An asparagine juts from a loop of the target, a DUF2087 domain-containing protein from Actinomycetes, amid hydrophobic and acidic side chains. An 82-residue minibinder lays its third helix across this site. All structures and binding outcomes here come from computation, not experiment.

Target: MTSDKDFKKLVRARMLQTGENYTTARAALRADSAAAAAFWDKTVATFLRDDRLPHLPAKRRARVVVLIELLDLFNPGVVYSEREVSQLLAQVHDDFASLRRELVDYGLLQRADGHYQVAAQFPTPGPAVAPEIPRGAAQRFTEVTRG

Starting binder and first lead: SLASIPPGSPRYREVRDRMEIKAKADLAKAKALLAEGDPKNLAQIKIILNSIKAFLQESDEVRREYIRIYRTAAFRFGRRAR

Structure prediction before any mutation:
């Protein structure tokens, strides 16, 4: 969650980049935040139905949304075996092995020596991946994984 | 705690068995709170589950039930529309 001081810094940064006055830049940032929240909520409503994920989203922005939301299945302070992770994911999605791989590939689960744990921090995306990360992903990751 | 007791000693088994009884009682309490269906119970459920976390390596039965309760809480109360 962005503090008022942090939000004002973002507004001023946008003013410098665009030439907008404070009021216009503030309104644009609020609209962007609202659009990001609407995308997130629509994606969850579309793909996570009745505590299941019948289909993994094909588009990466939507896929990241559902993968982050599924992290609430895991206690961040617990190290899970592969069997335990697979059993949890199988309750949600038929192709649990693919879903497990996706969670690891996006860095949301950390795998070491056949054991899994929720990542300590939202992974910093590389330049090729960054455009496909939905806005608010890092904030939502923190909210979902707060123990 | 179990960490200060040699694993092969009779005292280790005695303490472990007492901790297991306590953990099972705590899991039953967390399960009852889930059955009430009140989302306000989620914080208390998490407090109870966190209190057992250090014991999970000592009992497969407790560990399995812990994992089920945590998942069920997530299914019922964890997701919110943004």
């Amino acid at each position: 969650m962005t503090s008022d001081k942090d939000f004002k810094k973002l507004v001023r940064a946008r003013m410098l980049q665009t030439g907008e006055n404070y009021t216009t830049a503030r309104a644009a940032l609020r609209a962007d935040s609202a659009a990001a929240a609407a995308f997130w909520d629509k994606t969850v409503a579309t793909f996570l139905r009745d505590d299941r994920l019948p289909h993994l989203p094909a588009k990466r922005r939507a896929r990241v949304v559902v993968l982050i939301e599924l992290l609430d299945l895991f206690n961040p302070g617990v190290v899970y075996s592969e069997r335990e992770v697979s059993q949890l994911l199988a309750q949600v999605h038929d192709d649990f092995a693919s879903l497990r791989r996706e969670l690891v590939d996006y860095g949301l689960l950390q795998r070491a020596d056949g054991h899994y744990q929720v990542a300590a921090q939202f992974p910093t995306p590389g330049p090729a991946v960054a455009p496909e990360i939905p806005r608010g992903a890092a904030q939502r990751f923190t909210e979902v994984t707060r123990g | 705690s179990l960490a200060s007791i040699p694993p092969g000693s009779p005292r280790y088994r005695e303490v472990r068995d007492r901790m297991e009884i306590k953990a099972k009682a705590d899991l039953a309490k967390a399960k009852a709170l889930l059955a009430e269906g009140d989302p306000k119970n989620l914080a208390q459920i998490k407090i109870i589950l966190n209190s057992i976390k250090a014991f999970l390596q000592e009992s497969d039965e407790v560990r399995r039930e812990y994992i089920r309760i945590y998942r069920t809480a997530a299914f019922r109360f964890g997701r919110r529309a943004r």

## Step 1

Problem: Binder Arg63, on helix 3, forms a salt bridge with target Glu84 and a hydrogen bond to the Val79 backbone. What does R63M do?

Solution: Predicted binding is weaker, and no reliable pose emerges. Methionine can form neither interaction, which probably explains the loss.

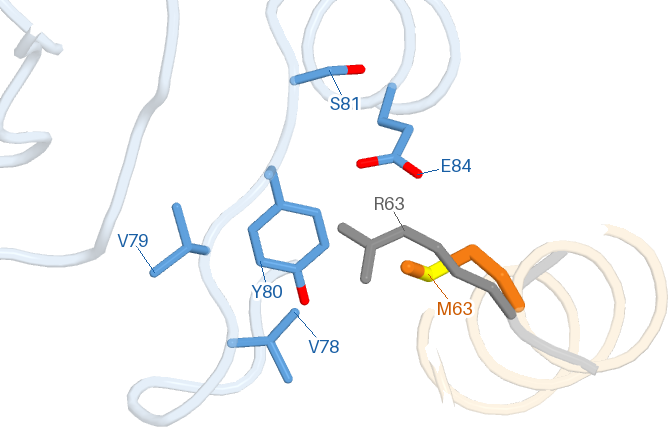
R63M near target Val79 and Glu84, with the old side chain gray, the new orange and target residues blue. In every panel, a dashed line is a polar contact in that particular model; the discussion ignores those that don't recur across predictions.

## Step 2

Problem: Binder Tyr66 hydrogen-bonds to target Asn75 and touches Val78, while binder Ala74 rests on target Asp72. How do Y66F and A74T fare?

Solution: This far better predicted binder becomes the current lead. Phe66 lies against both loop residues, and Thr74 adds a hydrogen bond to the target's Asp72 backbone. Either substitution could be responsible.

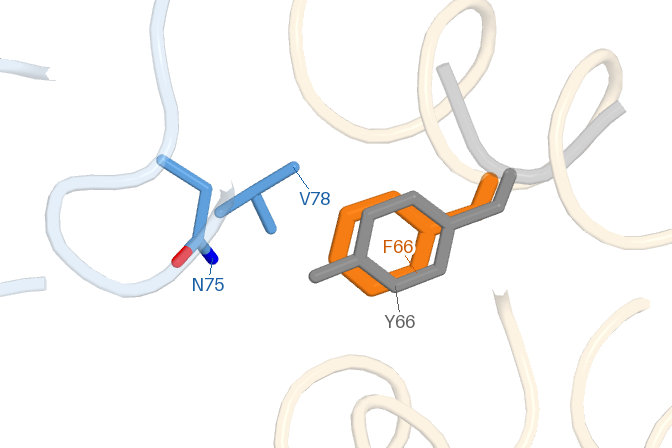
Y66F beside target Asn75 and Val78.

## Step 3

Problem: Binder Ile67 nestles against target Tyr80, Glu84 and Leu88, beside the Arg63 salt bridge. What if I67M accompanies R63M?

Solution: The pair is predicted to diminish binding greatly, leaving the pose uncertain. Losing arginine likely contributes, but the share of I67M is unknown.

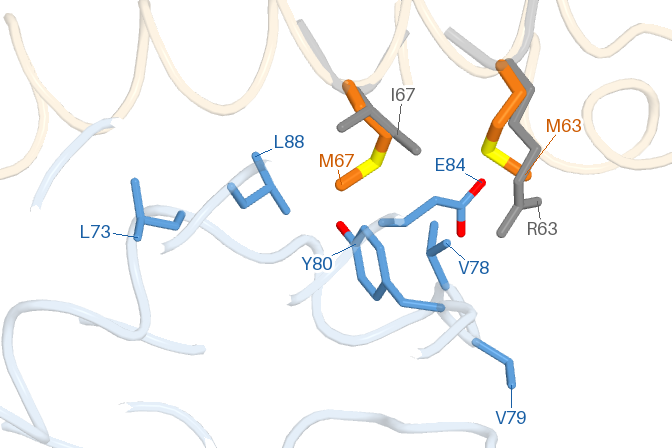
I67M and R63M near target Val79, Tyr80, Glu84 and Leu88.

## Step 4

Problem: I67L alters the same contact with target Tyr80 and Leu88, and R79S removes a salt bridge to target Asp51. What follows?

Solution: Predicted binding is much weaker, without a dependable pose. Altered branching, lost charge or both may be the cause.

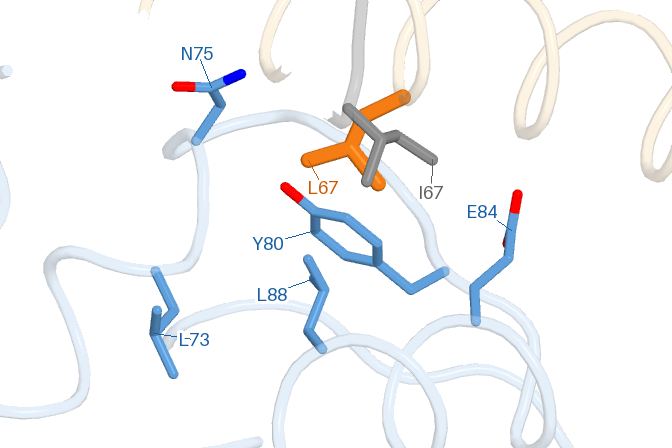
I67L beside target Tyr80, Glu84 and Leu88.

## Step 5

Problem: Binder Arg63 pairs with target Glu84, whereas the binder's terminal Arg82 touches the like-charged target Arg140. What do R63I and R82Y do?

Solution: They are predicted to be strongly deleterious, and the binder cannot be placed reliably. Any relief from repulsion is plausibly outweighed by losing Arg63.

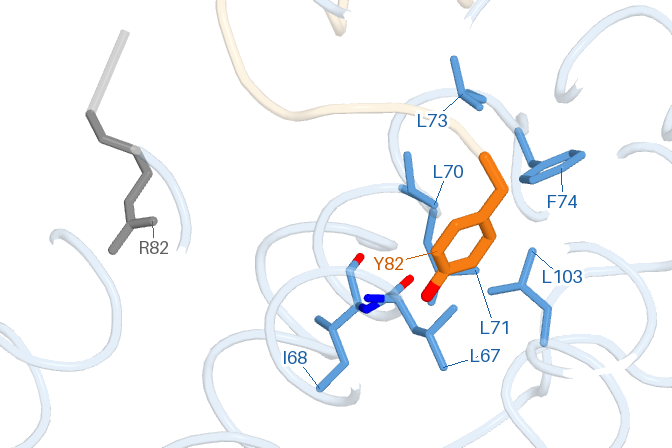
R82Y overlaid on the earlier pose, near target Leu70, Leu73 and Phe74.

## Step 6

Problem: Binder Ile67 meets target Tyr80, Glu84 and Leu88, and binder Thr74 bonds to the target's Asp72 backbone. How do I67L and T74A perform?

Solution: The variant is a far poorer predicted binder with no settled pose. Both pairs containing I67L fare badly, hinting that isoleucine's shape matters, though neither isolates it.

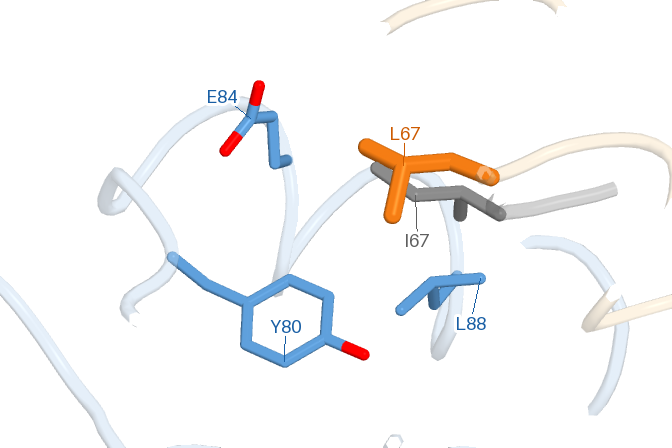
I67L with target Tyr80, Glu84 and Leu88.

## Step 7

Problem: Binder Lys53, on helix 2, hydrogen-bonds to target Asn75, as Thr74 does to target Asp72. What comes of K53N with T74N?

Solution: The pair is predicted to be neutral, so the current lead stays. Asn74 keeps the backbone bond, perhaps standing in for threonine, while Asn53 only grazes the target loop.

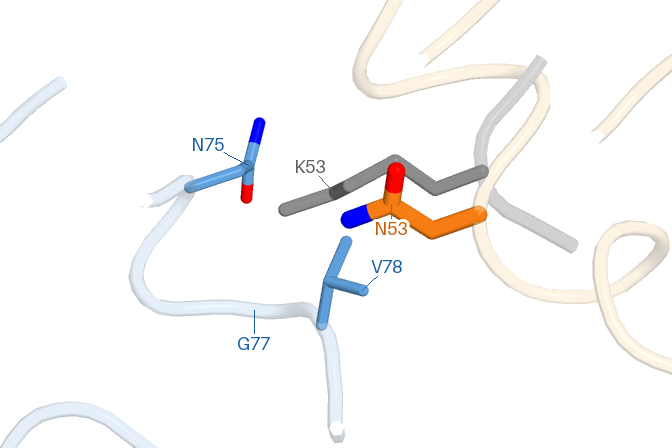
K53N near target Asn75, Gly77 and Val78.

## Step 8

Problem: Binder Asn50 hydrogen-bonds to target Asn75, and binder Phe75 sits against target Asp51, Leu70, Leu73 and Val92. What about N50Y with F75H?

Solution: Predicted binding is far weaker, and no trustworthy pose results. The lost amide and the more polar ring are both plausible causes.

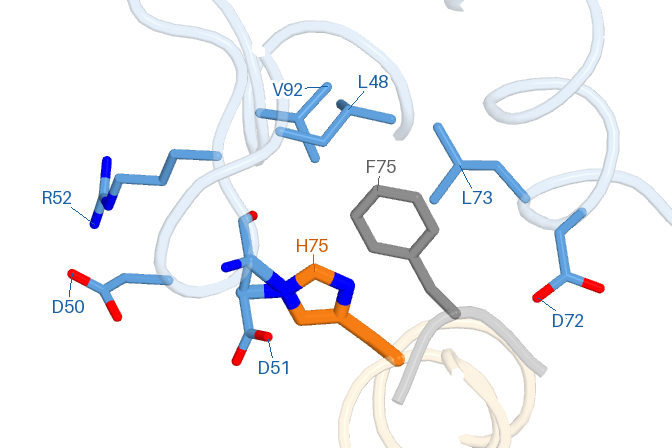
F75H near target Asp51, Leu73 and Val92.

## Step 9

Problem: Binder Arg68, on helix 3, has no lasting target contact. Does R68Q matter?

Solution: It is predicted to boost binding and joins the current lead. Gln68 hydrogen-bonds to target Gln91, and binder Arg76 gains a salt bridge to target Asp51. The shorter amide seems better placed to meet its partner.

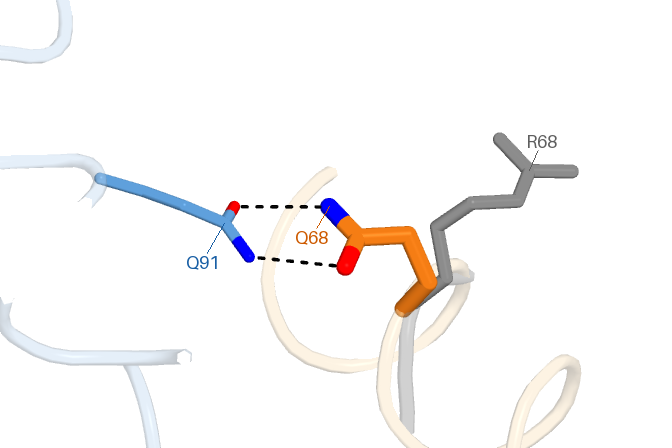
R68Q beside target Gln91.

## Step 10

Problem: Binder Phe75 now touches target Leu48 as well as Asp51, Leu70, Leu73 and Val92. What does F75N do?

Solution: It gives a much poorer predicted binder. The pose changes and Asn75 finds no stable partner, probably because a small amide cannot cover this largely hydrophobic patch.

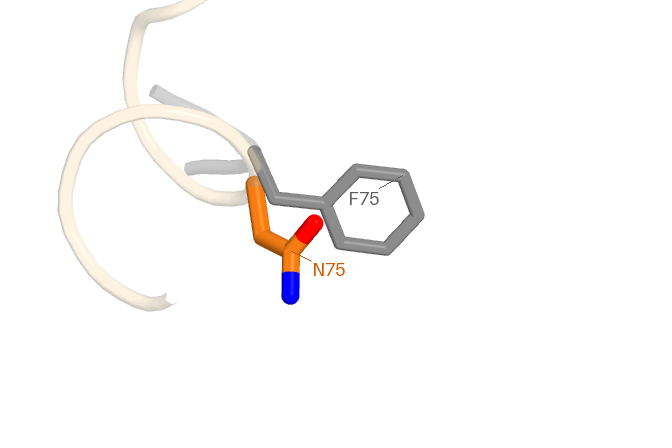
F75N, with no target residue near enough to draw.

## Step 11

Problem: F75H puts a different ring against that leucine-rich target patch. How does it fare alone?

Solution: Predicted binding is again much weaker. His75 hydrogen-bonds to target Asp51 but leaves the leucines and valine, and binder Arg76 loses its salt bridge. A polar bond apparently cannot replace hydrophobic burial here.

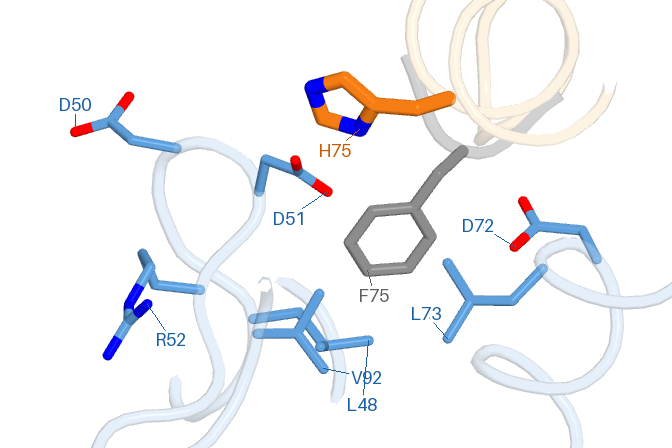
F75H with target Leu48, Asp51, Leu73 and Val92.

## Step 12

Problem: Binder Arg63 holds target Val79 and Glu84, while binder Arg79 now leans on target Glu69. What do R63Y and R79V bring?

Solution: Together they are predicted to diminish binding sharply, with the pose unresolved. This fits a need for Arg63, although R79V may contribute.

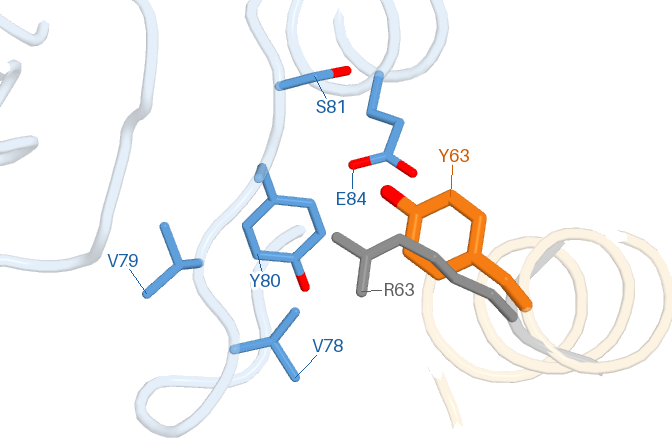
R63Y overlaid on the earlier pose, near target Val79 and Glu84.

## Step 13

Problem: Binder Lys53 bonds to target Asn75, and binder Arg71 bonds to target Gln91 while touching Leu73 and Leu88. What happens with K53I and R71S?

Solution: Predicted binding is stronger, and both substitutions enter the current lead. Ile53 rests on target Val78 and Ser71 on target Leu73, while binder Arg82 gains a salt bridge to target Glu69. The new hydrophobic contact may help, but neither substitution is tested alone.

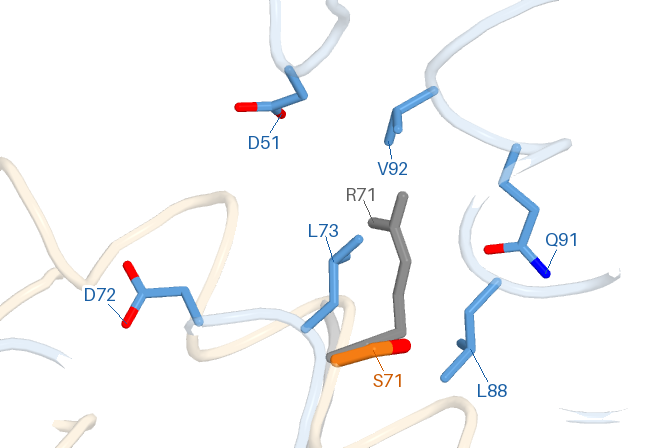
R71S near target Leu73, Leu88 and Gln91.

## Step 14

Problem: Binder Pro39, in helix 2, and Ser59, in a loop, lack regular target contacts. What is the effect of P39K with S59N?

Solution: Predicted binding is about the same, and neither is kept. The new side chains also lack partners, which likely explains the indifference.

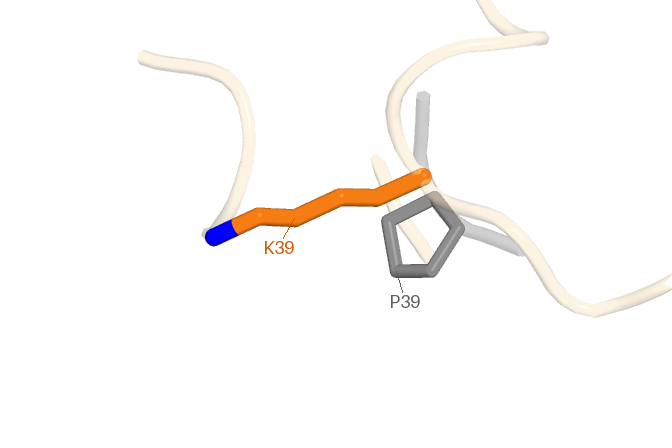
P39K, with no target residue within drawing range.

## Step 15

Problem: Binder Thr74 bonds to the target's Asp72 backbone, and binder Arg82 pairs with target Glu69 and Asp72 near Arg140. How do T74A and R82Q fare?

Solution: They are predicted to be neutral and are not carried forward. Ala74 still touches target Asp72, while Gln82 disengages. Relief from repulsion might offset the lost bonds, but the contacts do not settle this.

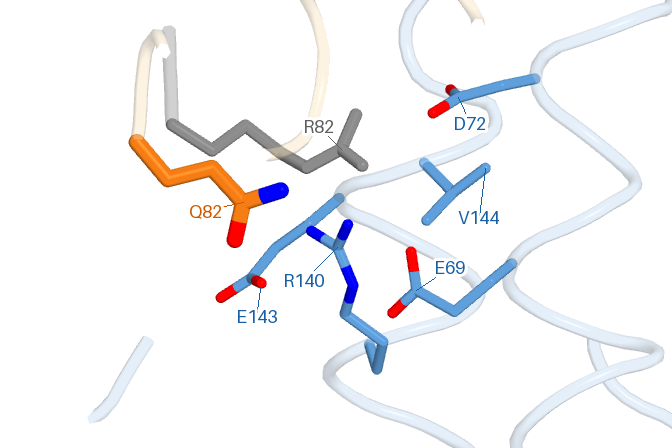
R82Q near target Glu69, Asp72 and Arg140.

## Step 16

Problem: Binder Arg79 lies along target Leu48 and Glu69. What does R79W do?

Solution: The substitution is predicted to be deleterious. Trp79 merely brushes target Asp72, and binder Arg76 loses its salt bridge to target Asp51. A rigid ring may suit this acidic edge less than flexible arginine.

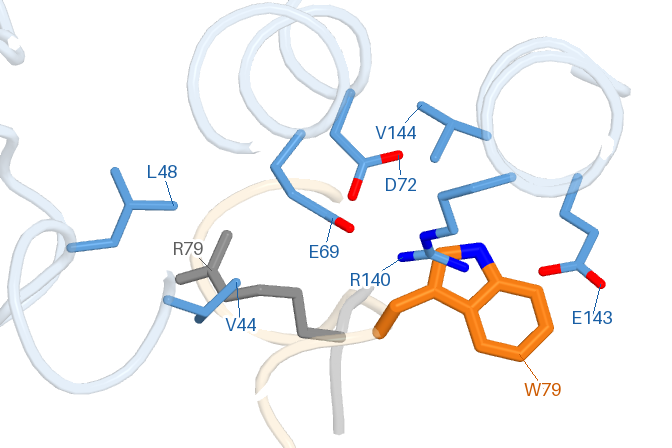
R79W near target Leu48, Glu69 and Asp72.

## Step 17

Problem: Binder Asn50 bonds to target Asn75, and binder Arg63 to target Val79 and Glu84. What results from N50Q with R63H?

Solution: The variant is a poorer predicted binder. Gln50 loses its partner, and His63 hydrogen-bonds to target Glu84 without the salt bridge or backbone bond. Either loss could account for it.

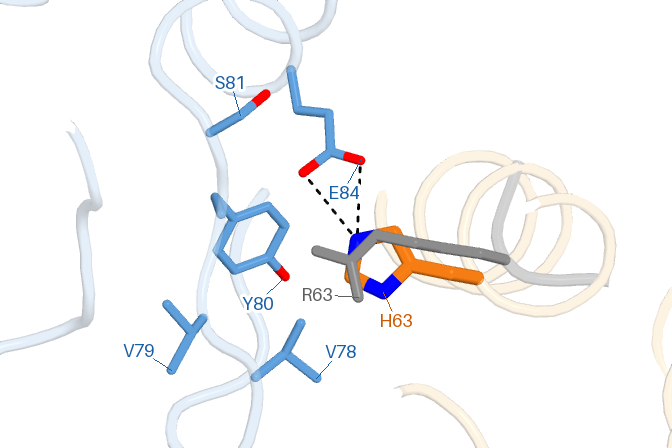
R63H beside target Val79 and Glu84.

## What the target wants

The best design is the lead from step 13, a far better predicted binder than the start, carrying K53I, Y66F, R68Q, R71S and A74T.

Final binder: SLASIPPGSPRYREVRDRMEIKAKADLAKAKALLAEGDPKNLAQIKIILNSIIAFLQESDEVRREFIQIYSTATFRFGRRAR

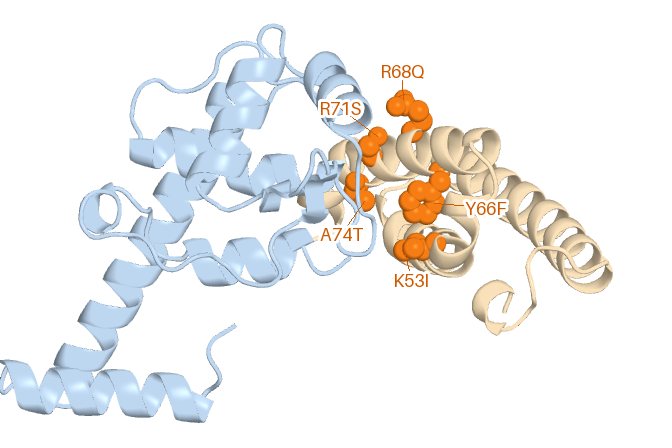
The final complex, with the target pale blue, the binder pale orange and the substituted side chains as orange spheres.

The predictions favor an interface carried by binder helix 3: arginine at 63 for target Glu84 and the Val79 backbone, phenylalanine at 75 for the target's leucine-rich patch, and glutamine at 68 for target Gln91. Isoleucine at 67, against target Tyr80 and Leu88, also appears preferred, though only paired substitutions support this. The same caution applies to binder Asn50, Ile53 and Phe66 around the target's Asn75 loop, and to binder Ser71.

Binder positions 39, 59, 74 and 82 tolerate some change. The predictions argue against polar side chains at 75, tryptophan in place of Arg79, and giving up Arg63.